Client: An aspartate on a helix of my target, a bacterial HdeA/HdeB family protein, sits right under my nanobody's hydrogen-bonding side chains.

The target: MKSKILTGLLLAAISLPAYTATVRMMGAGNVTCKEWTQLRTSMEYFSVGNWVLGFLSSTAWNTGKDILSAKKADTLFGAVDEFCSKETDQSIADAAVELADQLLDKASTQ

The starting nanobody: DVQLQASGGGSVQAGGSLRLSCVASQNIDIFLFMGWYRQVPGSQRERVALIARARAIYAGSVEGRFTISRDNAKNSIYLQMNNLKPEDSAVYYCRATNRGAYWGQGTQVTVSS

Structure prediction before any mutation:
Amino acid sequence: MKSKILTGLLLAAISLPAYTATVRMMGAGNVTCKEWTQLRTSMEYFSVGNWVLGFLSSTAWNTGKDILSAKKADTLFGAVDEFCSKETDQSIADAAVELADQLLDKASTQ
Amino acid sequence: DVQLQASGGGSVQAGGSLRLSCVASQNIDIFLFMGWYRQVPGSQRERVALIARARAIYAGSVEGRFTISRDNAKNSIYLQMNNLKPEDSAVYYCRATNRGAYWGQGTQVTVSS
């Protein structure tokens, strides 16, 4: 005979940490910084670089701040190079997030 | 206007933990990015962690030890700092970004050997 004793119990206070939500990302955003650097050397970075430009253009569109005014794509790719030189295991999406944040910061001080 | 209030700094021994908090005066859903920067005297502020709505990024020196999180109901972000090292000693600043960038006052973190 199964005995199902409902002991009153023991309620541990459950403290759950807040978590960052994740969403699907399409395209080249998951390319690693190590791979980006190789693509830069071989001149095969164009599609990955355009992913970053699309991200930054979307940032400008959604904020209404013209953060890309007077910027050249090669200058923005140079900023990705700088990020990736420090963060080789991170992704192009990570570089794009930091670059977008920096461009918005510079726009707010000028 | 946006106001950010950072707190939770203090002194701990190496290997210890601290939790920083940053409370915004407005609903944090208006921000594209929020995050933590740190500054040692004589240096520029450096990114420690940023959180977008769907993604967090970290400085390589803190990855695996620090976790940024957000709580929309409390208009807050947090930085859980574990396994602290003396080189983590700095003034930590909360930041929020949308059409502009906003900074909180710093909170001192000191990690002794």

Consultant: That is target Asp101, numbering each chain sequentially rather than by an antibody scheme. Binder Tyr37, Arg95 and Thr97 hydrogen-bond to it, while binder Arg47 and Arg55 pair with other acidic residues. Every structure and effect on binding here is computed, not measured. Each candidate mutates the working design, the best so far, and is compared with it.

Client: True or false: R53Y with T97H strengthens binding.

Consultant: False; predicted binding weakens, and no reliable pose emerges. Binder Arg53 only grazes the target, but Thr97 bonds to target Asp101 and packs against Leu104, so histidine may fit poorly there. The starting design stays.

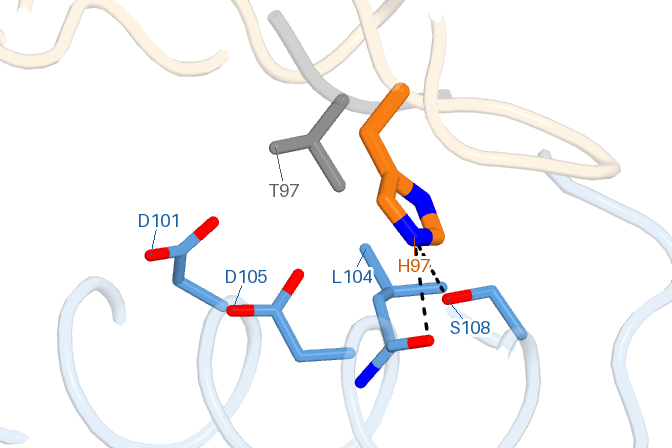
T97H near target Asp101, Leu104 and Asp105, with the old side chain gray, the new one orange and target residues blue. Throughout, dashed lines are the polar contacts of just the one model drawn; the text counts only contacts that most of the models share.

Client: Do R95H and R99N tend to improve or spoil binding?

Consultant: They greatly improve predicted binding, giving a new working design. In CDR3, His95 gives up arginine's salt bridges but hydrogen-bonds to target Asp101 and packs against it and Asp105. Binder Trp103 now bonds to Asp105 too. Asn99 removes a positive charge beside target Lys65 and makes a backbone hydrogen bond with it. Closer fit and less repulsion could both contribute.

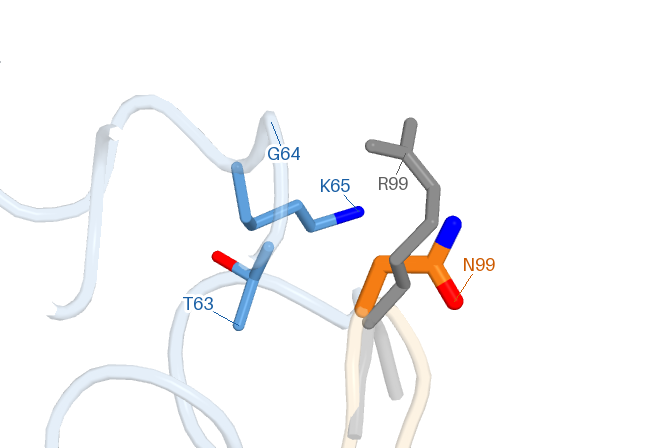
R99N beside target Thr63, Gly64 and Lys65.

Client: Your best estimate: do F33A and Y58W strengthen, weaken or preserve binding?

Consultant: They weaken it sharply, by this estimate, leaving no dependable pose. Alanine removes the binder ring covering target Val97, Ala100, Asp101 and Leu104. Tryptophan adds bulk where the binder's backbone bonds to target Gln90. Either could be responsible.

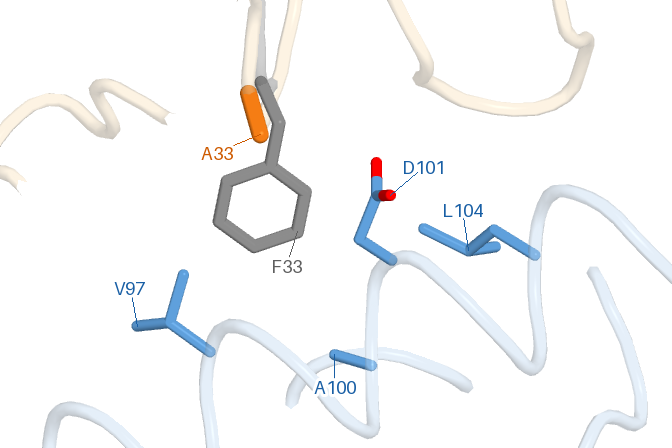
F33A facing target Val97, Ala100, Asp101 and Leu104.

Client: L32M, R53P and N99S: keep or toss?

Consultant: Either; predicted binding is about the same, so the working design stands. Binder Met32 packs against target Thr59 and Thr63, which leucine only brushes. Ser99 loses its Thr63 packing but makes backbone bonds with target Lys65 and Ser108, and Pro53 hardly reaches the target. These positions seem tolerant.

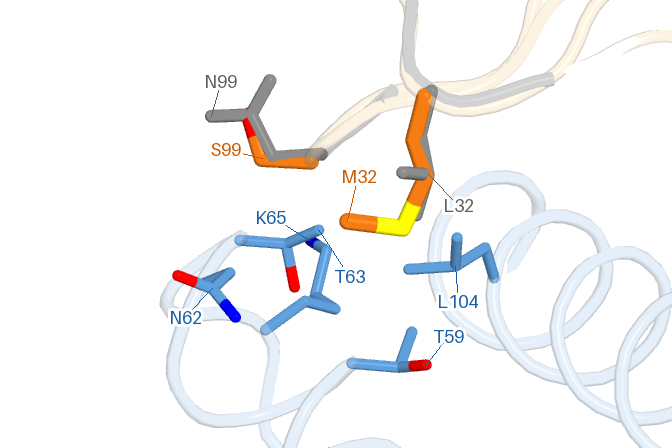
N99S and L32M near target Thr59, Thr63 and Lys65.

Client: Rate R53N, A59M and N98F: helps, hurts or neutral?

Consultant: Hurts badly, in the prediction, and the pose becomes uncertain. Binder Ala59 lies at the edge of target Glu87 and Gln90, and Asn98 skims target Thr63 and Leu104. Larger replacements may not fit. Arg53 has no stable contact to lose.

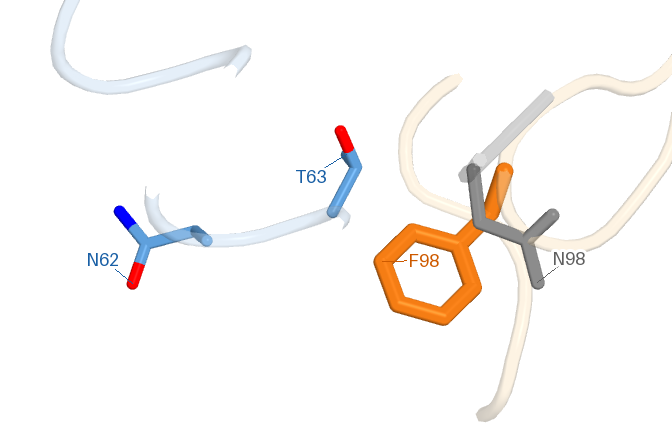
N98F near target Asn62 and Thr63.

Client: Do I51S, A59Y and A101N improve complementarity?

Consultant: No, modelled binding is far worse, with no trustworthy pose. Binder Ala101 rests against target Asp105 and makes a backbone bond with Ser108, so asparagine may crowd it. Position 59 grows again, while Ser51 removes hydrophobic bulk that might support CDR2.

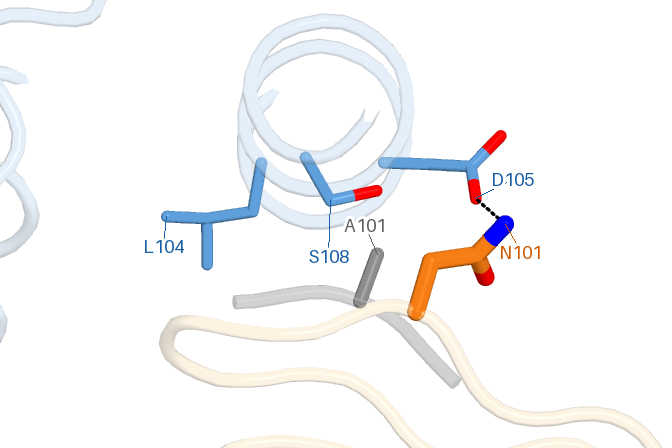
A101N beside target Leu104, Asp105 and Ser108.

Client: True or false: A59L with N98K strengthens binding.

Consultant: False; predicted binding falls steeply. Both new side chains remain marginal to the interface, yet binder Arg47 loses its salt bridge to target Glu87 and its packing on Glu98. Since position 59 also borders Glu87, leucine plausibly disturbs that corner, though Lys98 isn't cleared.

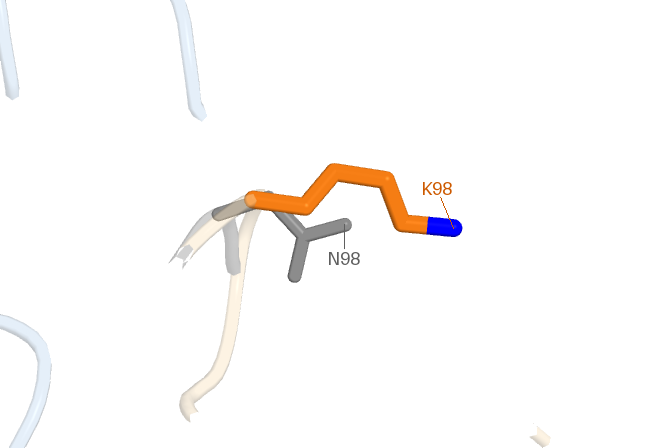
N98K, with no target residue close enough to be drawn.

Client: Do T97Y and N99W tend to improve or spoil binding?

Consultant: They spoil it severely in the model, which finds no convincing pose. Large rings replace two small polar binder residues, one against target Asp101, Leu104 and Asp105, the other against Thr63 and Lys65. I suspect CDR3 lacks the room.

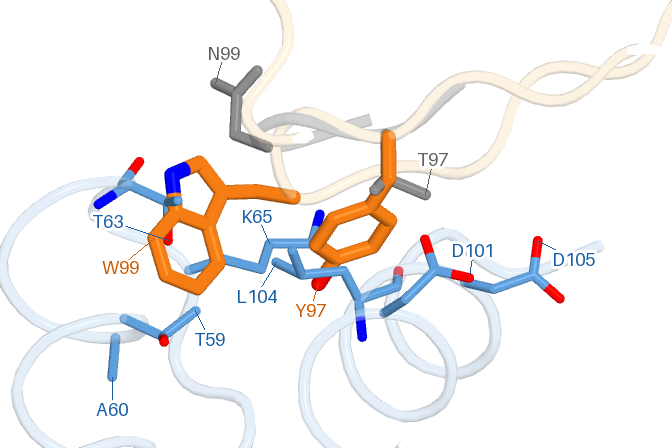
N99W and T97Y laid onto the earlier design's pose, near target Thr63, Lys65, Asp101 and Leu104.

Client: Your best estimate for L32P, I51K and A54G?

Consultant: They weaken binding, by this estimate. Binder Pro32 and Gly54 graze less of the target than their predecessors, Lys51 makes no lasting contact, and Leu50 gains packing on target Val97. That explains little; proline or lysine might alter the binder's loops.

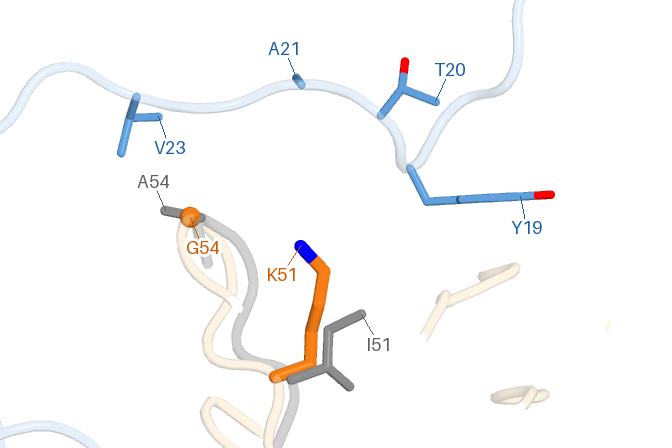
A54G and I51K near target Tyr19, Thr20, Ala21 and Val23.

Client: M34L, A54G and N99R: keep or toss?

Consultant: Toss; predicted binding worsens. Binder Arg99 bonds to the backbone of target Thr63, but asparagine's packing there and its backbone bond with Lys65 are gone. Gly54 stays peripheral and Leu34 is off the interface, so any effect of theirs is probably indirect.

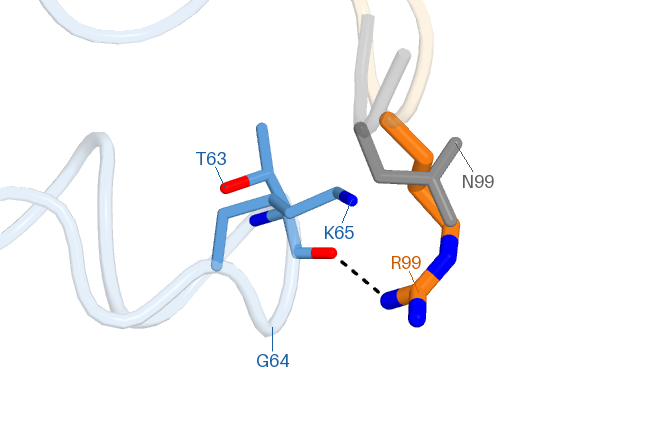
N99R beside target Thr63, Gly64 and Lys65.

Client: Rate I51T with H95N.

Consultant: Hurts heavily, as modelled, with no reliable pose. Asparagine can hydrogen-bond, but may not reproduce the packing of binder His95 on target Asp101 and Asp105. Thr51, away from the contacts, could contribute.

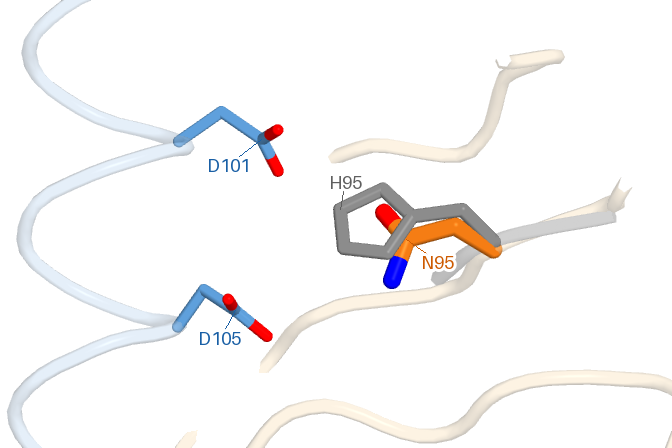
H95N laid onto the earlier design's pose, beside target Asp101 and Asp105.

Client: Do H95L and N98S improve complementarity?

Consultant: No, expected binding is much worse and the pose is unresolved. Leucine offers bulk but cannot make histidine's hydrogen bond to target Asp101. That seems a likelier cause than changing the binder's peripheral Asn98.

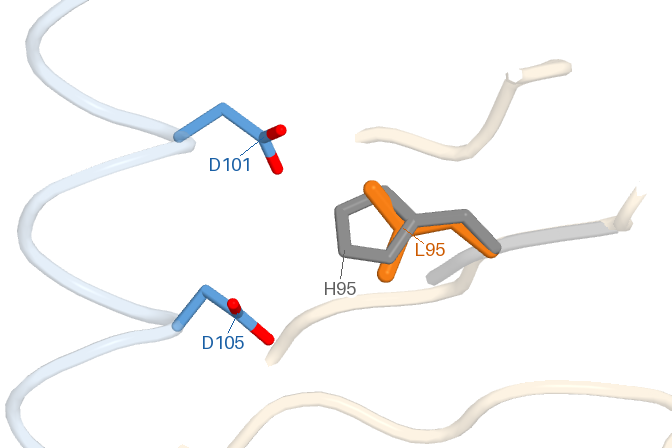
H95L laid onto the earlier design's pose, facing target Asp101 and Asp105.

Client: True or false: L50I, R55G and T97K strengthen binding.

Consultant: False; predicted binding is far weaker, without a credible pose. Gly55 forfeits the binder's salt bridge to target Asp94 and hydrogen bond to Ser91. Both Leu50 and Thr97 touch target Asp101, and although lysine suits its charge, it may be too long.

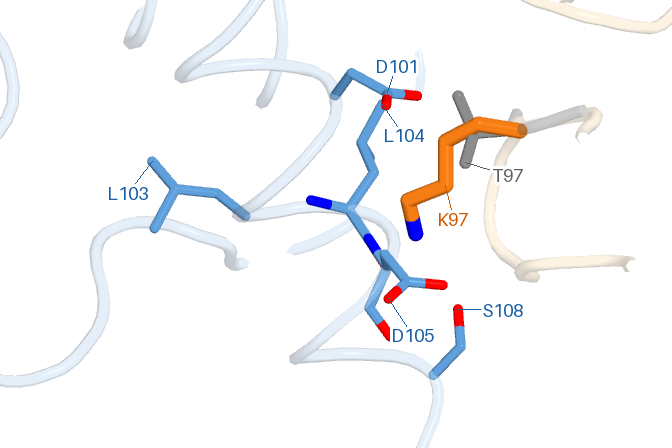
T97K laid onto the earlier design's pose, near target Asp101, Leu104 and Asp105.

Client: Do A59Y, H95D and T97H tend to improve or spoil binding?

Consultant: They spoil predicted binding badly, and no pose is dependable. Binder Asp95 would face target Asp101 and Asp105, inviting repulsion. The other two mutations enlarge positions already under suspicion.

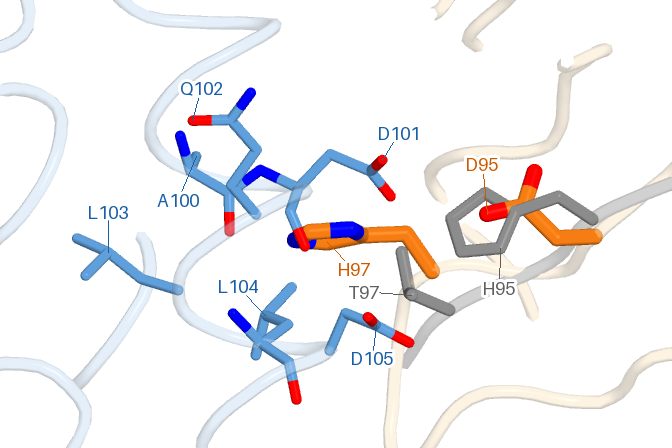
T97H and H95D laid onto the earlier design's pose, near target Asp101, Leu104 and Asp105.

Client: Your best estimate for A54G, H95R and N99R?

Consultant: They weaken binding greatly, by this estimate, with no settled pose. This restores both original CDR3 arginines and trims the binder's peripheral Ala54. It suggests that opposite charge near target Asp101 and Asp105 doesn't replace histidine's fit.

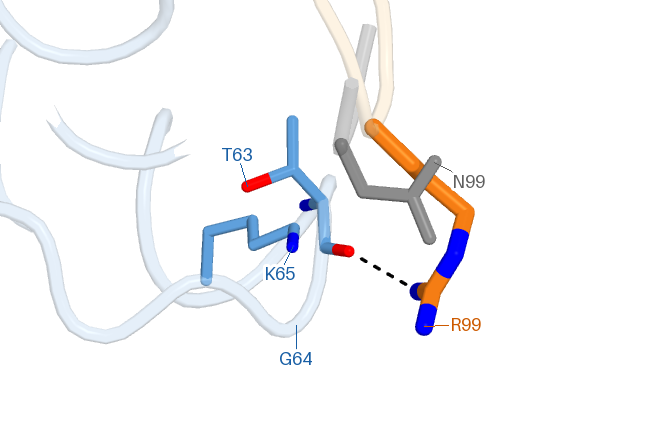
N99R near target Thr63, Gly64 and Lys65.

Client: R53G, N98S and N99R: keep or toss?

Consultant: Either; predicted binding is essentially unchanged, so the working design stays. This time binder Arg99 keeps the packing on target Thr63 and the backbone bond with Lys65. Ser98 remains marginal, Gly53 makes no firm contact, and binder Ala52 gains packing on target Val97. Arginine at 99 can evidently be tolerated, which points toward His95 as the main source of the earlier gain.

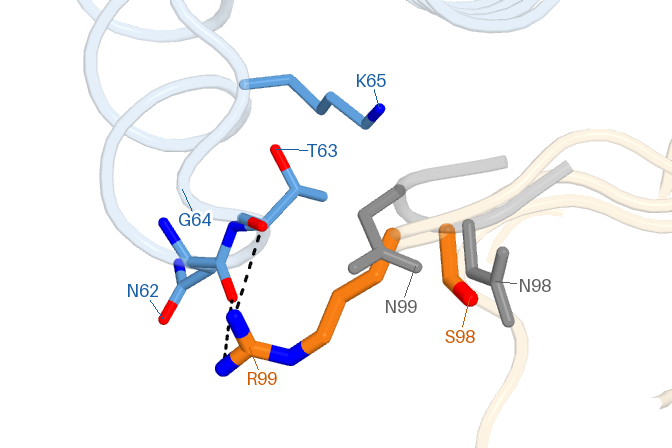
N99R and N98S near target Asn62, Thr63 and Lys65.

Client: Rate F33V, A54G and A56M.

Consultant: Helps, in the prediction, and this becomes the working design. Binder Val33 keeps only the Asp101 packing from phenylalanine's target contacts. Binder Leu50 shifts from target Asp101 to Glu98, and Ile57 gains target Phe83. Met56 brushes target Asp94, while Gly54 stays peripheral. The smaller valine may let CDR2 settle differently, but no mutation can take sole credit.

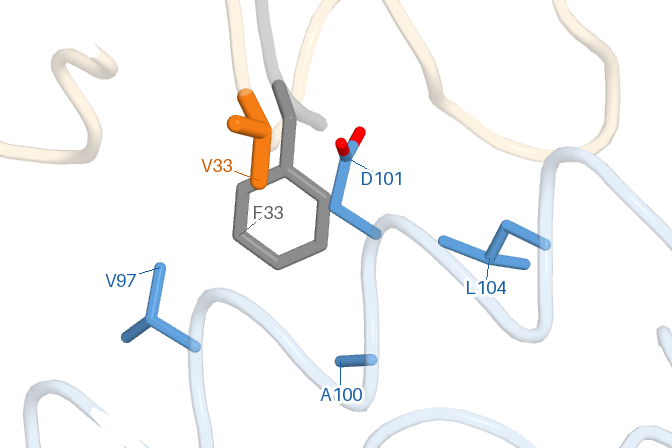
F33V facing target Val97, Ala100, Asp101 and Leu104.

Client: Do L50Y and T97P improve complementarity?

Consultant: No, computed binding is far worse, and the pose is uncertain. Proline removes the binder hydroxyl suited to target Asp101 and constrains the backbone. Tyrosine may overfill Leu50's place against target Glu98.

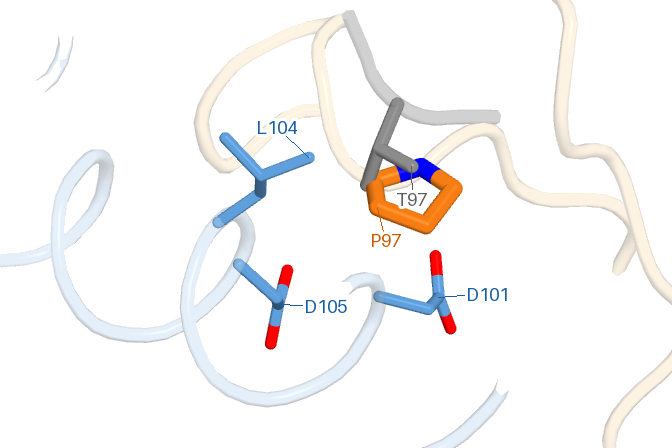
T97P laid onto the earlier design's pose, beside target Asp101, Leu104 and Asp105.

Client: True or false: Y58L with T97M strengthens binding.

Consultant: False; predicted binding drops sharply, with no reliable pose. Methionine cannot replace the hydrogen bond from binder Thr97 to target Asp101. Tyr58 bonds to target Gln90 through its backbone, which leucine could retain, though its ring may have a structural role.

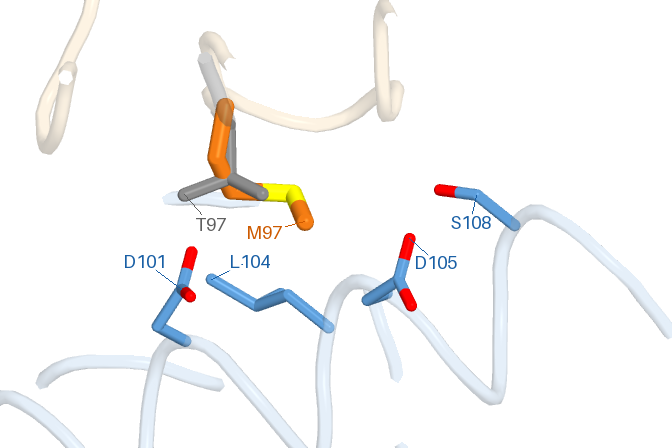
T97M near target Asp101, Leu104 and Asp105.

Client: Which design comes out best?

Consultant: The one carrying F33V, A54G, A56M, R95H and R99N. It is predicted to bind far better than the start, with a confidently modelled interface.

Its sequence: DVQLQASGGGSVQAGGSLRLSCVASQNIDIFLVMGWYRQVPGSQRERVALIARGRMIYAGSVEGRFTISRDNAKNSIYLQMNNLKPEDSAVYYCHATNNGAYWGQGTQVTVSS

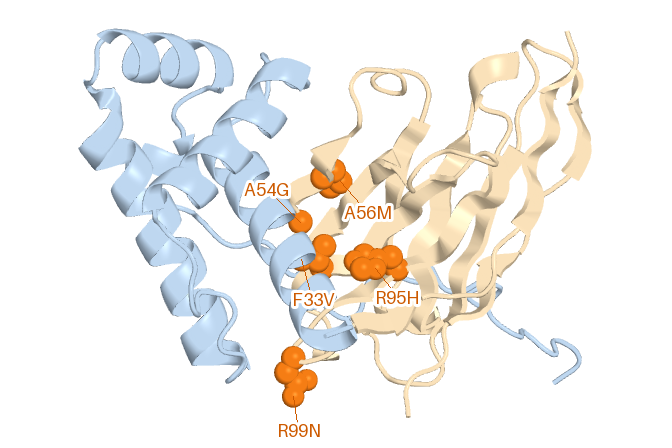
The final complex, with the target pale blue, the binder pale orange and side chains that differ from the start as orange spheres.

Client: So what does this target want?

Consultant: The predictions favor close-fitting hydrogen-bond donors around its acidic helix: binder Tyr37, His95 and Thr97 at target Asp101, and Trp103 at Asp105. They retain binder Arg47 against target Glu87 and Glu98, and Arg55 against Asp94. Hydrophobic packing comes from medium-sized binder residues: Val33, Leu50 and Ile57, the last reaching target Phe83 and Val97. Binder Tyr58 and Gly60 add backbone bonds, and Ala101 sits against target Asp105. Binder position 53 is permissive, and 99 can accommodate asparagine, serine or arginine.

They disfavor replacing binder His95 or Thr97, enlarging Ala59, and making Ile51 polar. Those mutations always come with others, so these warnings rest on recurring patterns rather than isolated effects.